The target is a fibronectin type-III domain-containing protein from the FCB group.

Target sequence: MRALRVLRCAAALTVICCCSDPFGADLSITVTHPPAEGAEADGSYIVQWTLEAPEYSDTGILLFVDTDRDPGSGLIQISDTLSVESSGYLWDCSLFPEASYYVRAMIFEGSRSESDYSEGTVDVSHSQGD

Starting antibody Fv, numbered sequentially along each chain: VH: QVQLVQSGAEVKKPGSSVKVSCKASGGSFRIYWFSWVRQAPGQGLEWMGSIIAILGATNYAQKFQGRVTITADESTSTAYMELSSLRSEDTAVYYCARSGFYYSDHWGQGTLVTVSS VL: DIQMTQSPSSVSASVGDRVTITCRASQGIYGLLNWYQQKPGKAPKLLIYAATKLQSGVPSRFSGSGSGTDFTLTISSLQPEDFATYYCQQAFGRYTFGQGTKVEIK

Backbone model:
């Protein structure tokens, strides 16, 4: 989920809102494809996400796949650094063994970073037998 | 250009631990994988594990699970590999390597670790 | 872990020869295979990634082929600087190297 924000309420007229988040832009990413029910792929799959990032920042995105959600095993990077103007990435599944893959997206800016695993998997199969 | 400089050679007794460092310079650190690969005298290459600092994510070879700990310090751009419960067959040259997604392969100079009583 | 078997263990060849090294995985790894060159006393050097793609700065006489379980590294015309040991490596999460193939001067 998004980073927890400290809401600031102040009595002075310089405080805009007692209950809103008064500080800098959010940094977040949410994998939308594959969806929670999962997807199937043969050859390639378009990974998709939504994000929030500061408009004037030097922000990047990295994508990974994993056969489980345990970041301590089996994580494989599948993209170079992508720009925040991207909301999709064509993953070449033809290079990958047949398996069910979770997608993990990472967004970063300076020393900040946030990540998200897809809820569902991409089930990779290869229709060309070999 | 990216350079990986490893700590110096070590001589260790069986049952002890060793921690080898790999300092990266001339390029980005946090968004790249750093791998540890060893080579015993006259033997082939053996991957031990890898880390990517921005995630703190590690992958370990099954053989070394429980004996190896790989860490990264972004503030010094340094990766570390610690191998515990050393045996004579752990005598090897230990390499660090930086890799990204399909693009580059940079290796450190290697660190000889000798385990003898 | 996936086992990688290289053959031959060594090859004796002359400058100008075509050299072929094979690598077999114990299960399908499809295109997640790399090839490395190592000279004595030196760190390994990446030659080929994703089974077929040539790393920047590597001469075009090197090529990789194969998918699934069977892979080949080919040196089309051996040069003096190519005498070295070559390793394949599967890259599916937990990496495994082949045992190596030493290319020696005849």

All structures and outcomes here come from computational prediction, and none has been tested by experiment.

## Variant 1

Arginine goes in place of heavy-chain Ile54, glutamine in place of heavy-chain Leu55 and proline in place of light-chain Gly93. Predicted affinity falls sharply against the starting design, the first parent.

Arg54 hydrogen-bonds to the target's Ser111 backbone but loses isoleucine's contact with its Phe108. Gln55 adds hydrogen bonds to target Arg104 and Ser115, and Pro93 settles against target Gly74 and Ile76. The new bonds may not repay the lost hydrophobic packing.

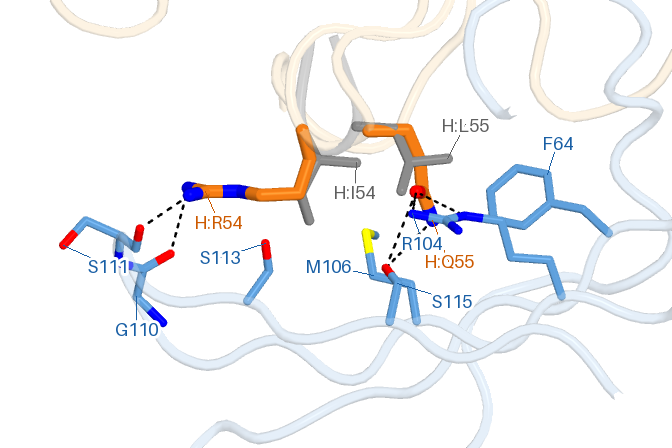
Heavy-chain Gln55 and Arg54 near target Arg104, Met106 and Ser111, with old side chains gray, new ones orange and target residues blue. Each close-up shows one of several predicted models, with close polar atoms joined by dashes; the description keeps to bonds found in a majority of the models.

## Variant 2

The heavy chain takes valine in place of Ile31, histidine in place of Phe101 and arginine in place of Tyr102. The result is a steep fall in predicted affinity.

No reliable complex emerges. In the parent, Ile31 touches the target's Leu62 and Phe108, while Phe101 lies along its Ile78 to Asp80. Smaller or more polar side chains may cover these surfaces less well.

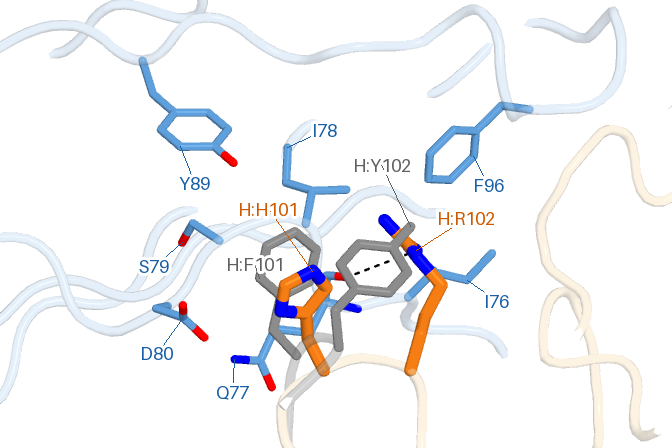
Heavy-chain His101 and Arg102 with target Ile78, Asp80 and Phe96.

## Variant 3

With phenylalanine in place of heavy-chain Ile52, leucine in place of heavy-chain Ile54 and asparagine in place of light-chain Tyr30, predicted affinity holds about level.

Phe52 extends from the target's Phe64 to its Leu62 and Met106, while Leu54 keeps isoleucine's partners. Asn30 retains tyrosine's contacts and adds a hydrogen bond to the target's Ser94 backbone. The added contacts bring no clear benefit, and the parent stays.

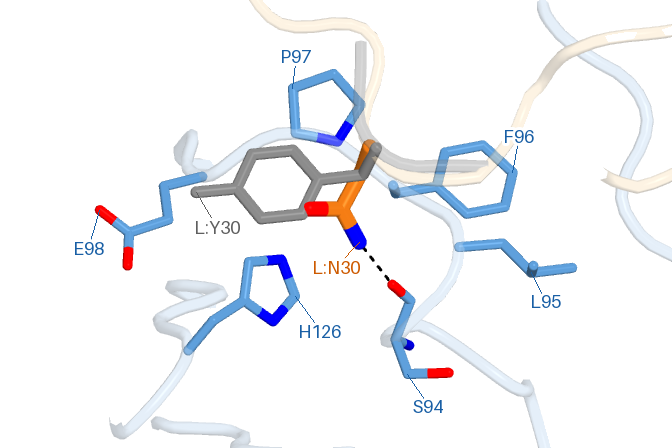
Light-chain Asn30 beside target Ser94, Phe96 and Pro97.

## Variant 4

This variant has alanine in place of heavy-chain Arg30, threonine in place of heavy-chain Ile54 and methionine in place of light-chain Leu32. Predicted affinity falls a long way.

The binding pose is uncertain. Alanine cannot make arginine's hydrogen bonds to the target's Gly110 and Ser111 backbone, and threonine offers less hydrophobic surface to its Met106 and Phe108. Methionine's fit in Leu32's spot on target Leu95 and Phe96 is unknown.

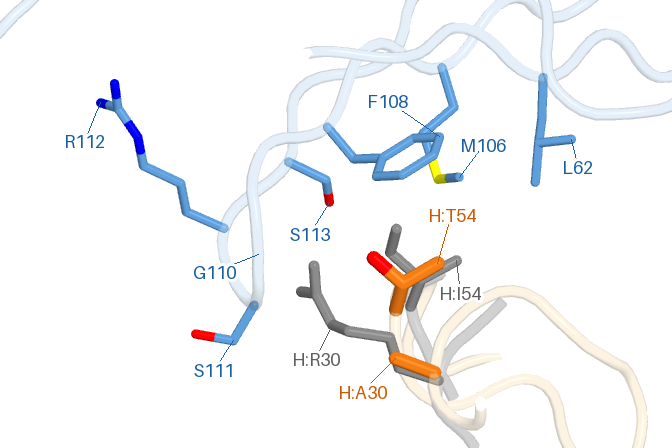
Heavy-chain Thr54 and Ala30 with target Met106, Phe108 and Gly110.

## Variant 5

Histidine in place of heavy-chain Trp33 comes with aspartate in place of heavy-chain Ile52 and asparagine in place of light-chain Tyr30. Predicted affinity falls heavily.

The model finds no dependable pose. Asn30 was tolerated in variant 3, so suspicion rests on the heavy-chain swaps. They shrink the ring that meets the target's Leu75 and Gln77 and put a charge where isoleucine touched its Phe64.

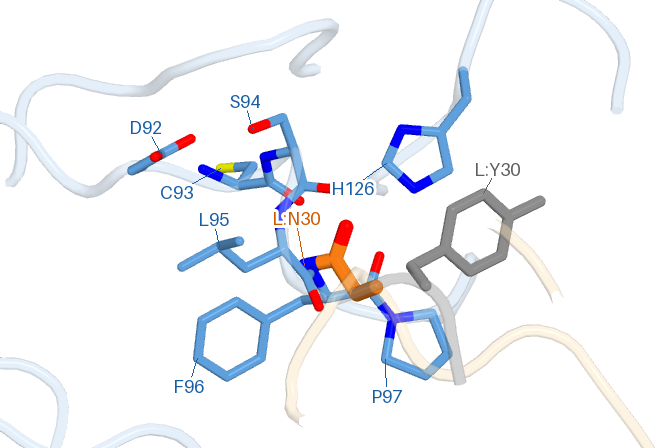
Light-chain Asn30 near target Leu95, Phe96 and Pro97, with the variant laid onto the parent's pose.

## Variant 6

The light chain gets leucine in place of Tyr30 and tyrosine in place of Phe92. Predicted affinity falls far below the parent's.

The variant cannot be placed with confidence. The parent's Tyr30 rests on target Phe96, Pro97 and His126, and its Phe92 on target Ile76, Pro97 and Tyr101. An added hydroxyl may fit poorly in the latter, largely nonpolar site, though Leu30 could also contribute.

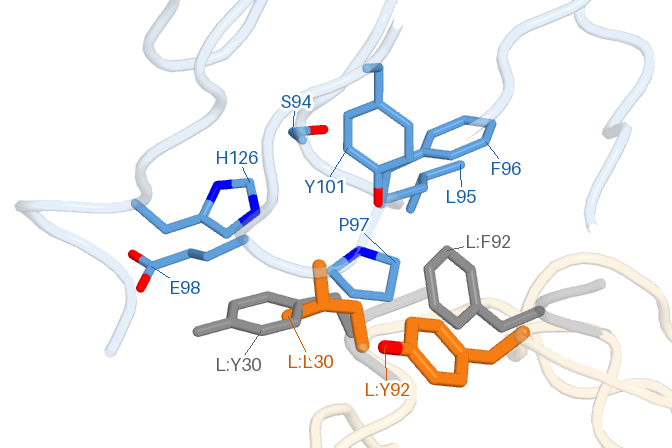
Light-chain Leu30 and Tyr92 near target Phe96, Pro97 and Tyr101.

## Variant 7

The swaps are glycine in place of heavy-chain Arg30, serine in place of heavy-chain Leu55 and arginine in place of light-chain Gly31. Predicted affinity falls.

Gly30 lets go of the target's Gly110 and Ser111, and Ser55 loses its Phe64 and only grazes its Met106. Arg31 keeps the backbone hydrogen bond to target Leu95 and adds packing there, apparently too little to compensate.

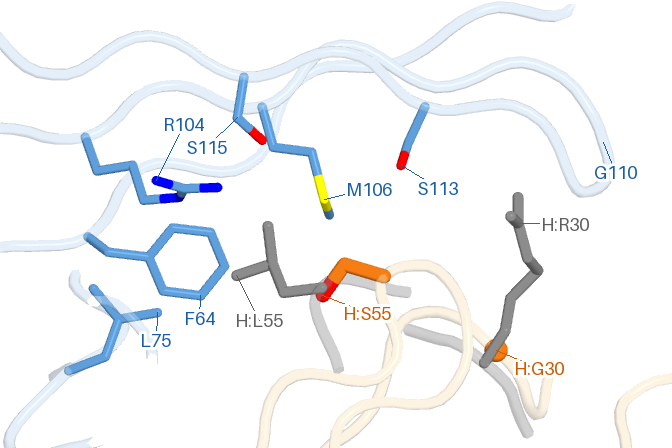
Heavy-chain Ser55 and Gly30 with target Phe64, Met106 and Gly110.

## Variant 8

Leucine goes in place of heavy-chain Phe101 and glycine in place of light-chain Tyr30. Predicted affinity rises, and this variant becomes the parent.

Leu101 keeps the target's Ile78 and Ser79 and trades its Asp80 for Gln77, which heavy-chain Trp33 now also packs against. Gly30 gives up most of tyrosine's contact, so a ring there appears dispensable. Leucine may fit this stretch better, but the two effects cannot be separated.

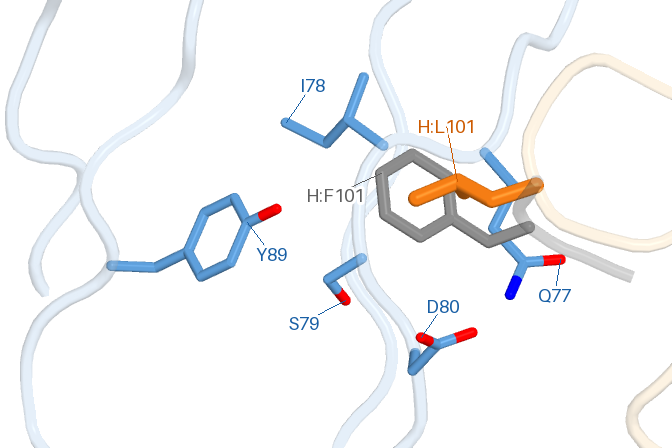
Heavy-chain Leu101 along target Gln77, Ile78 and Ser79.

## Variant 9

With serine in place of heavy-chain Tyr102 and glutamate in place of light-chain Gly30, there is a large fall in predicted affinity.

No trustworthy pose is found. Serine removes a ring that rests on the target's Phe96 in the parent, and glutamate brings a charge near its nonpolar Leu95, Phe96 and Pro97. Either could be costly.

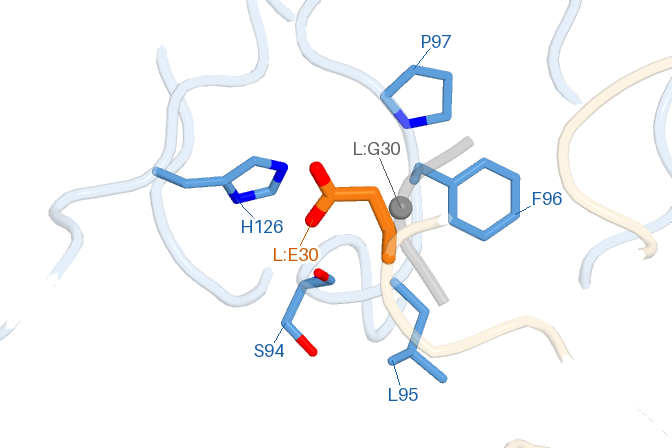
Light-chain Glu30 near target Leu95, Phe96 and Pro97.

## Variant 10

This variant carries glutamate in place of heavy-chain Leu55, histidine in place of heavy-chain Gly100 and valine in place of light-chain Ile29. Predicted affinity rises, and all three swaps carry forward.

Glu55 still packs against the target's Phe64 and Met106, while its carboxylate forms a salt bridge with target Arg104 and a hydrogen bond with Ser115. His100 hydrogen-bonds to target Asp80, where glycine made no lasting contact. Val29 remains peripheral. Matching the target's charged groups while keeping the packing plausibly explains the gain.

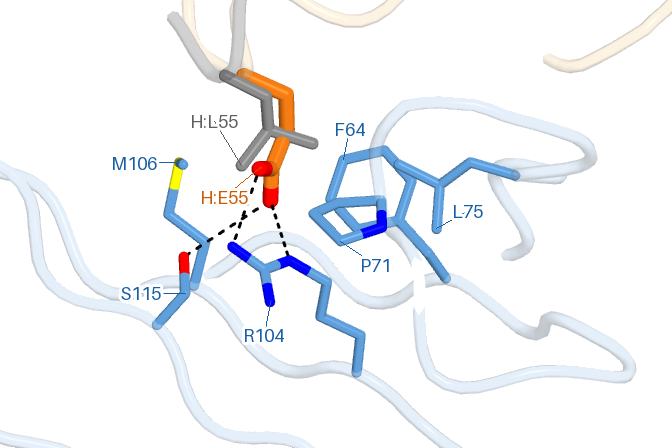
Heavy-chain Glu55 among target Phe64, Arg104, Met106 and Ser115.

## Variant 11

Arginine in place of heavy-chain Leu101 is combined with alanine in place of both light-chain Leu32 and Gly93. Here predicted affinity falls.

Arg101 gains a salt bridge with the target's Asp80 and a hydrogen bond to its Ile78 backbone, but heavy-chain His100 loses its own bond to Asp80. Ala32 no longer reaches target Leu95 and Phe96, and Ala93 makes no lasting contact. Arginine may merely displace histidine's interaction while hydrophobic packing is lost.

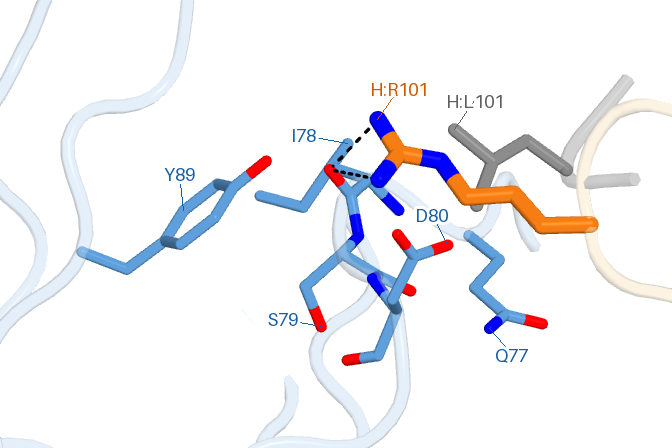
Heavy-chain Arg101 with target Ile78 and Asp80.

## Variant 12

Valine goes in place of heavy-chain Ile54, tyrosine in place of heavy-chain Leu101 and leucine in place of light-chain Phe92. Predicted affinity falls relative to the parent.

Val54 loses the target's Leu62 and Phe108, Tyr101 its Ile78, and Leu92 its Tyr101. New hydrogen bonds, from Val54's backbone to target Ser113 and from the new tyrosine to the target's Asp80 backbone, seem not to offset the thinner packing.

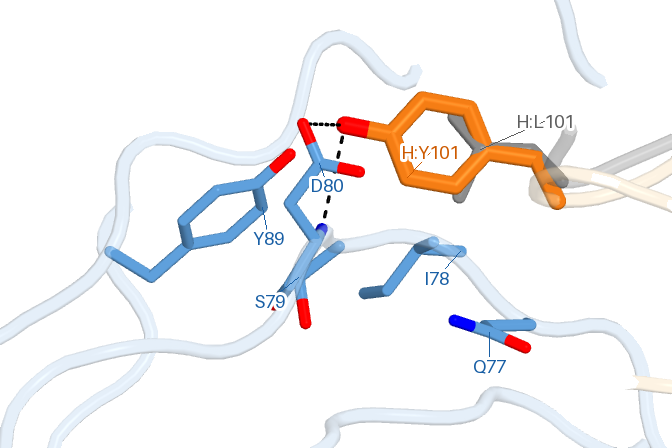
Heavy-chain Tyr101 alongside target Gln77, Ser79 and Asp80.

## Variant 13

The swaps are serine in place of heavy-chain Ala53, isoleucine in place of heavy-chain Ala57 and lysine in place of light-chain Gly31. Predicted affinity rises, making this the new parent.

Ile57 packs against the target's Pro71, which alanine only brushed. Lys31 preserves the backbone hydrogen bond to target Leu95 and adds packing on it. Ser53, like alanine, has no steady target contact. The added packing probably helps, although contacts with target Leu62 slip away.

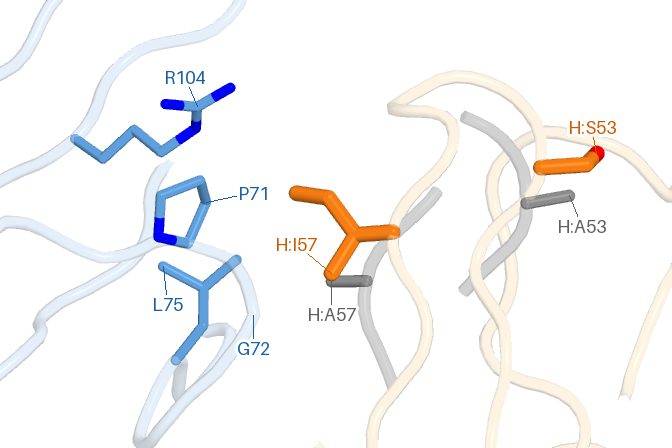
Heavy-chain Ile57 and Ser53 with target Pro71 and Leu75.

## Variant 14

The heavy chain takes proline in place of Glu55, leucine in place of His100 and glycine in place of Leu101. The outcome is a fall in predicted affinity.

Pro55 keeps only the target's Met106, losing the salt bridge to its Arg104 along with Ser115 and Phe64. Leu100 touches target Asp80 but cannot hydrogen-bond through its side chain, and Gly101 leaves target Ile78 and Ser79. All three losses could contribute.

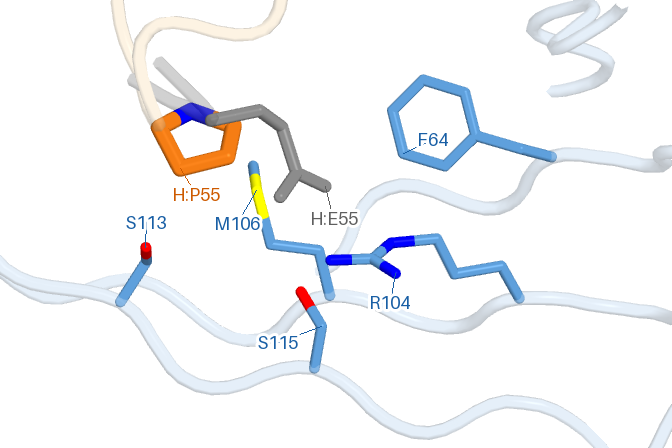
Heavy-chain Pro55 near target Phe64, Arg104 and Met106.

## Variant 15

With leucine in place of heavy-chain Tyr102 and tryptophan in place of light-chain Leu32, predicted affinity falls steeply.

Trp32 spreads from the target's Phe96 onto its Ile76 and Leu95, hydrogen-bonding to the Leu95 backbone. Leu102 meets target Leu95, whereas tyrosine met Ile76, and heavy-chain Trp33 stops packing on target Gln77. These contacts do not readily explain so large a fall.

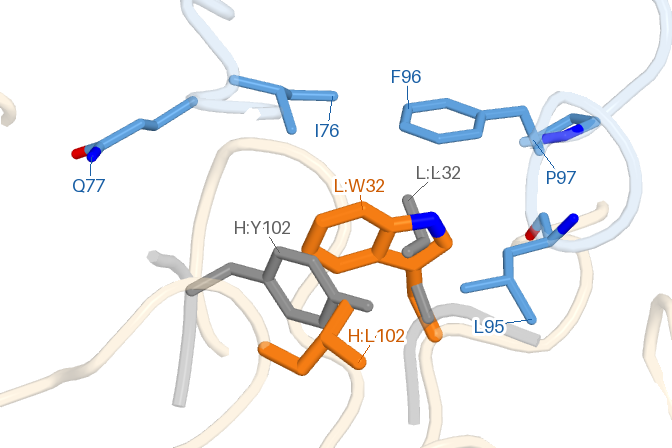
Light-chain Trp32 and heavy-chain Leu102 with target Ile76, Leu95 and Phe96.

## Variant 16

Glutamine goes in place of heavy-chain Ile54, tryptophan in place of heavy-chain Glu55 and phenylalanine in place of light-chain Leu32. Predicted affinity falls markedly.

Gln54 all but leaves the target. Trp55 packs against target Leu62, Met106 and Phe108, forfeiting the bonds to Arg104 and Ser115, while heavy-chain Arg30 and Ile31 lose their partners. Phe32 gains target Leu95 and Pro97, but the bulky tryptophan may be pushing the heavy-chain loops out of position.

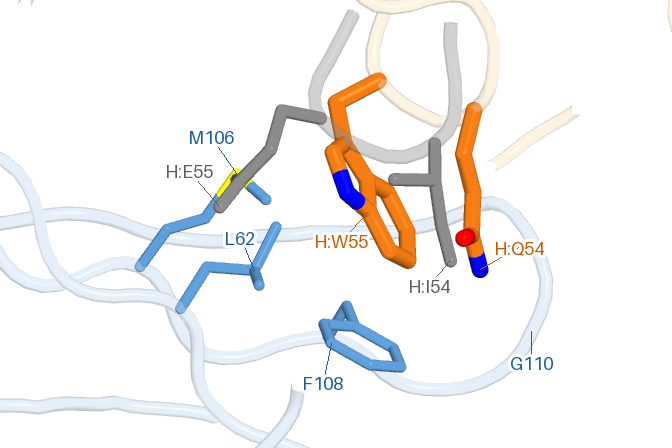
Heavy-chain Trp55 and Gln54 near target Leu62, Met106 and Phe108, with the parent laid onto the variant's pose.

## What this target wants

The best design is variant 13, which includes the swaps from variants 8 and 10. Its modelled interface is confident, and its predicted affinity is far above the starting design's.

Final sequence: VH: QVQLVQSGAEVKKPGSSVKVSCKASGGSFRIYWFSWVRQAPGQGLEWMGSIISIEGITNYAQKFQGRVTITADESTSTAYMELSSLRSEDTAVYYCARSHLYYSDHWGQGTLVTVSS VL: DIQMTQSPSSVSASVGDRVTITCRASQGVGKLLNWYQQKPGKAPKLLIYAATKLQSGVPSRFSGSGSGTDFTLTISSLQPEDFATYYCQQAFGRYTFGQGTKVEIK

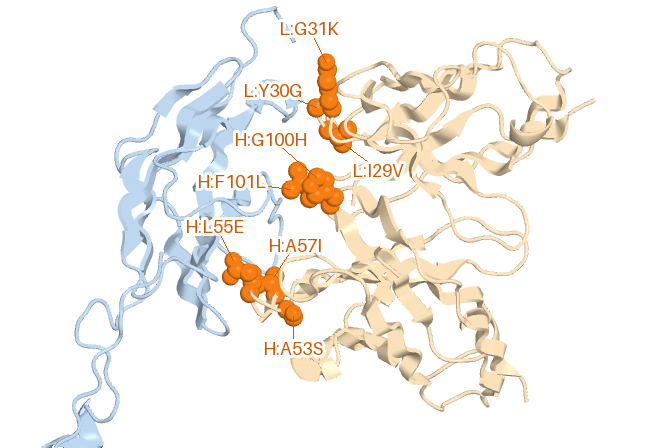
The final complex, with the target pale blue, the binder pale orange and side chains that differ from the start as orange spheres.

Swaps were always tested together, so preferences at single positions are inferences. On the target's strands, the predictions favor hydrophobic heavy-chain residues at 31, 52 and 54 against Phe64, Met106 and Phe108, with Glu55 reaching target Arg104 and Ser115. Along the target's Pro71 to Asp80 loop, they favor heavy-chain Ile57, Trp33, Leu101 and Tyr102 for packing and His100 as a hydrogen-bond partner for Asp80. Heavy-chain Arg30 holds the target's Gly110 backbone.

In the light chain, they favor Phe92 against target Ile76, Pro97 and Tyr101, and Leu32 against target Phe96. Lys31 supplies packing and a backbone hydrogen bond at target Leu95, while position 30 can be as small as glycine.

The predictions argue against polar or smaller residues at heavy-chain 54, against losing the salt bridge at heavy-chain 55, and against replacing heavy-chain Arg30 or Tyr102 or light-chain Leu32 or Phe92. They favor new polar contacts that leave the hydrophobic packing intact.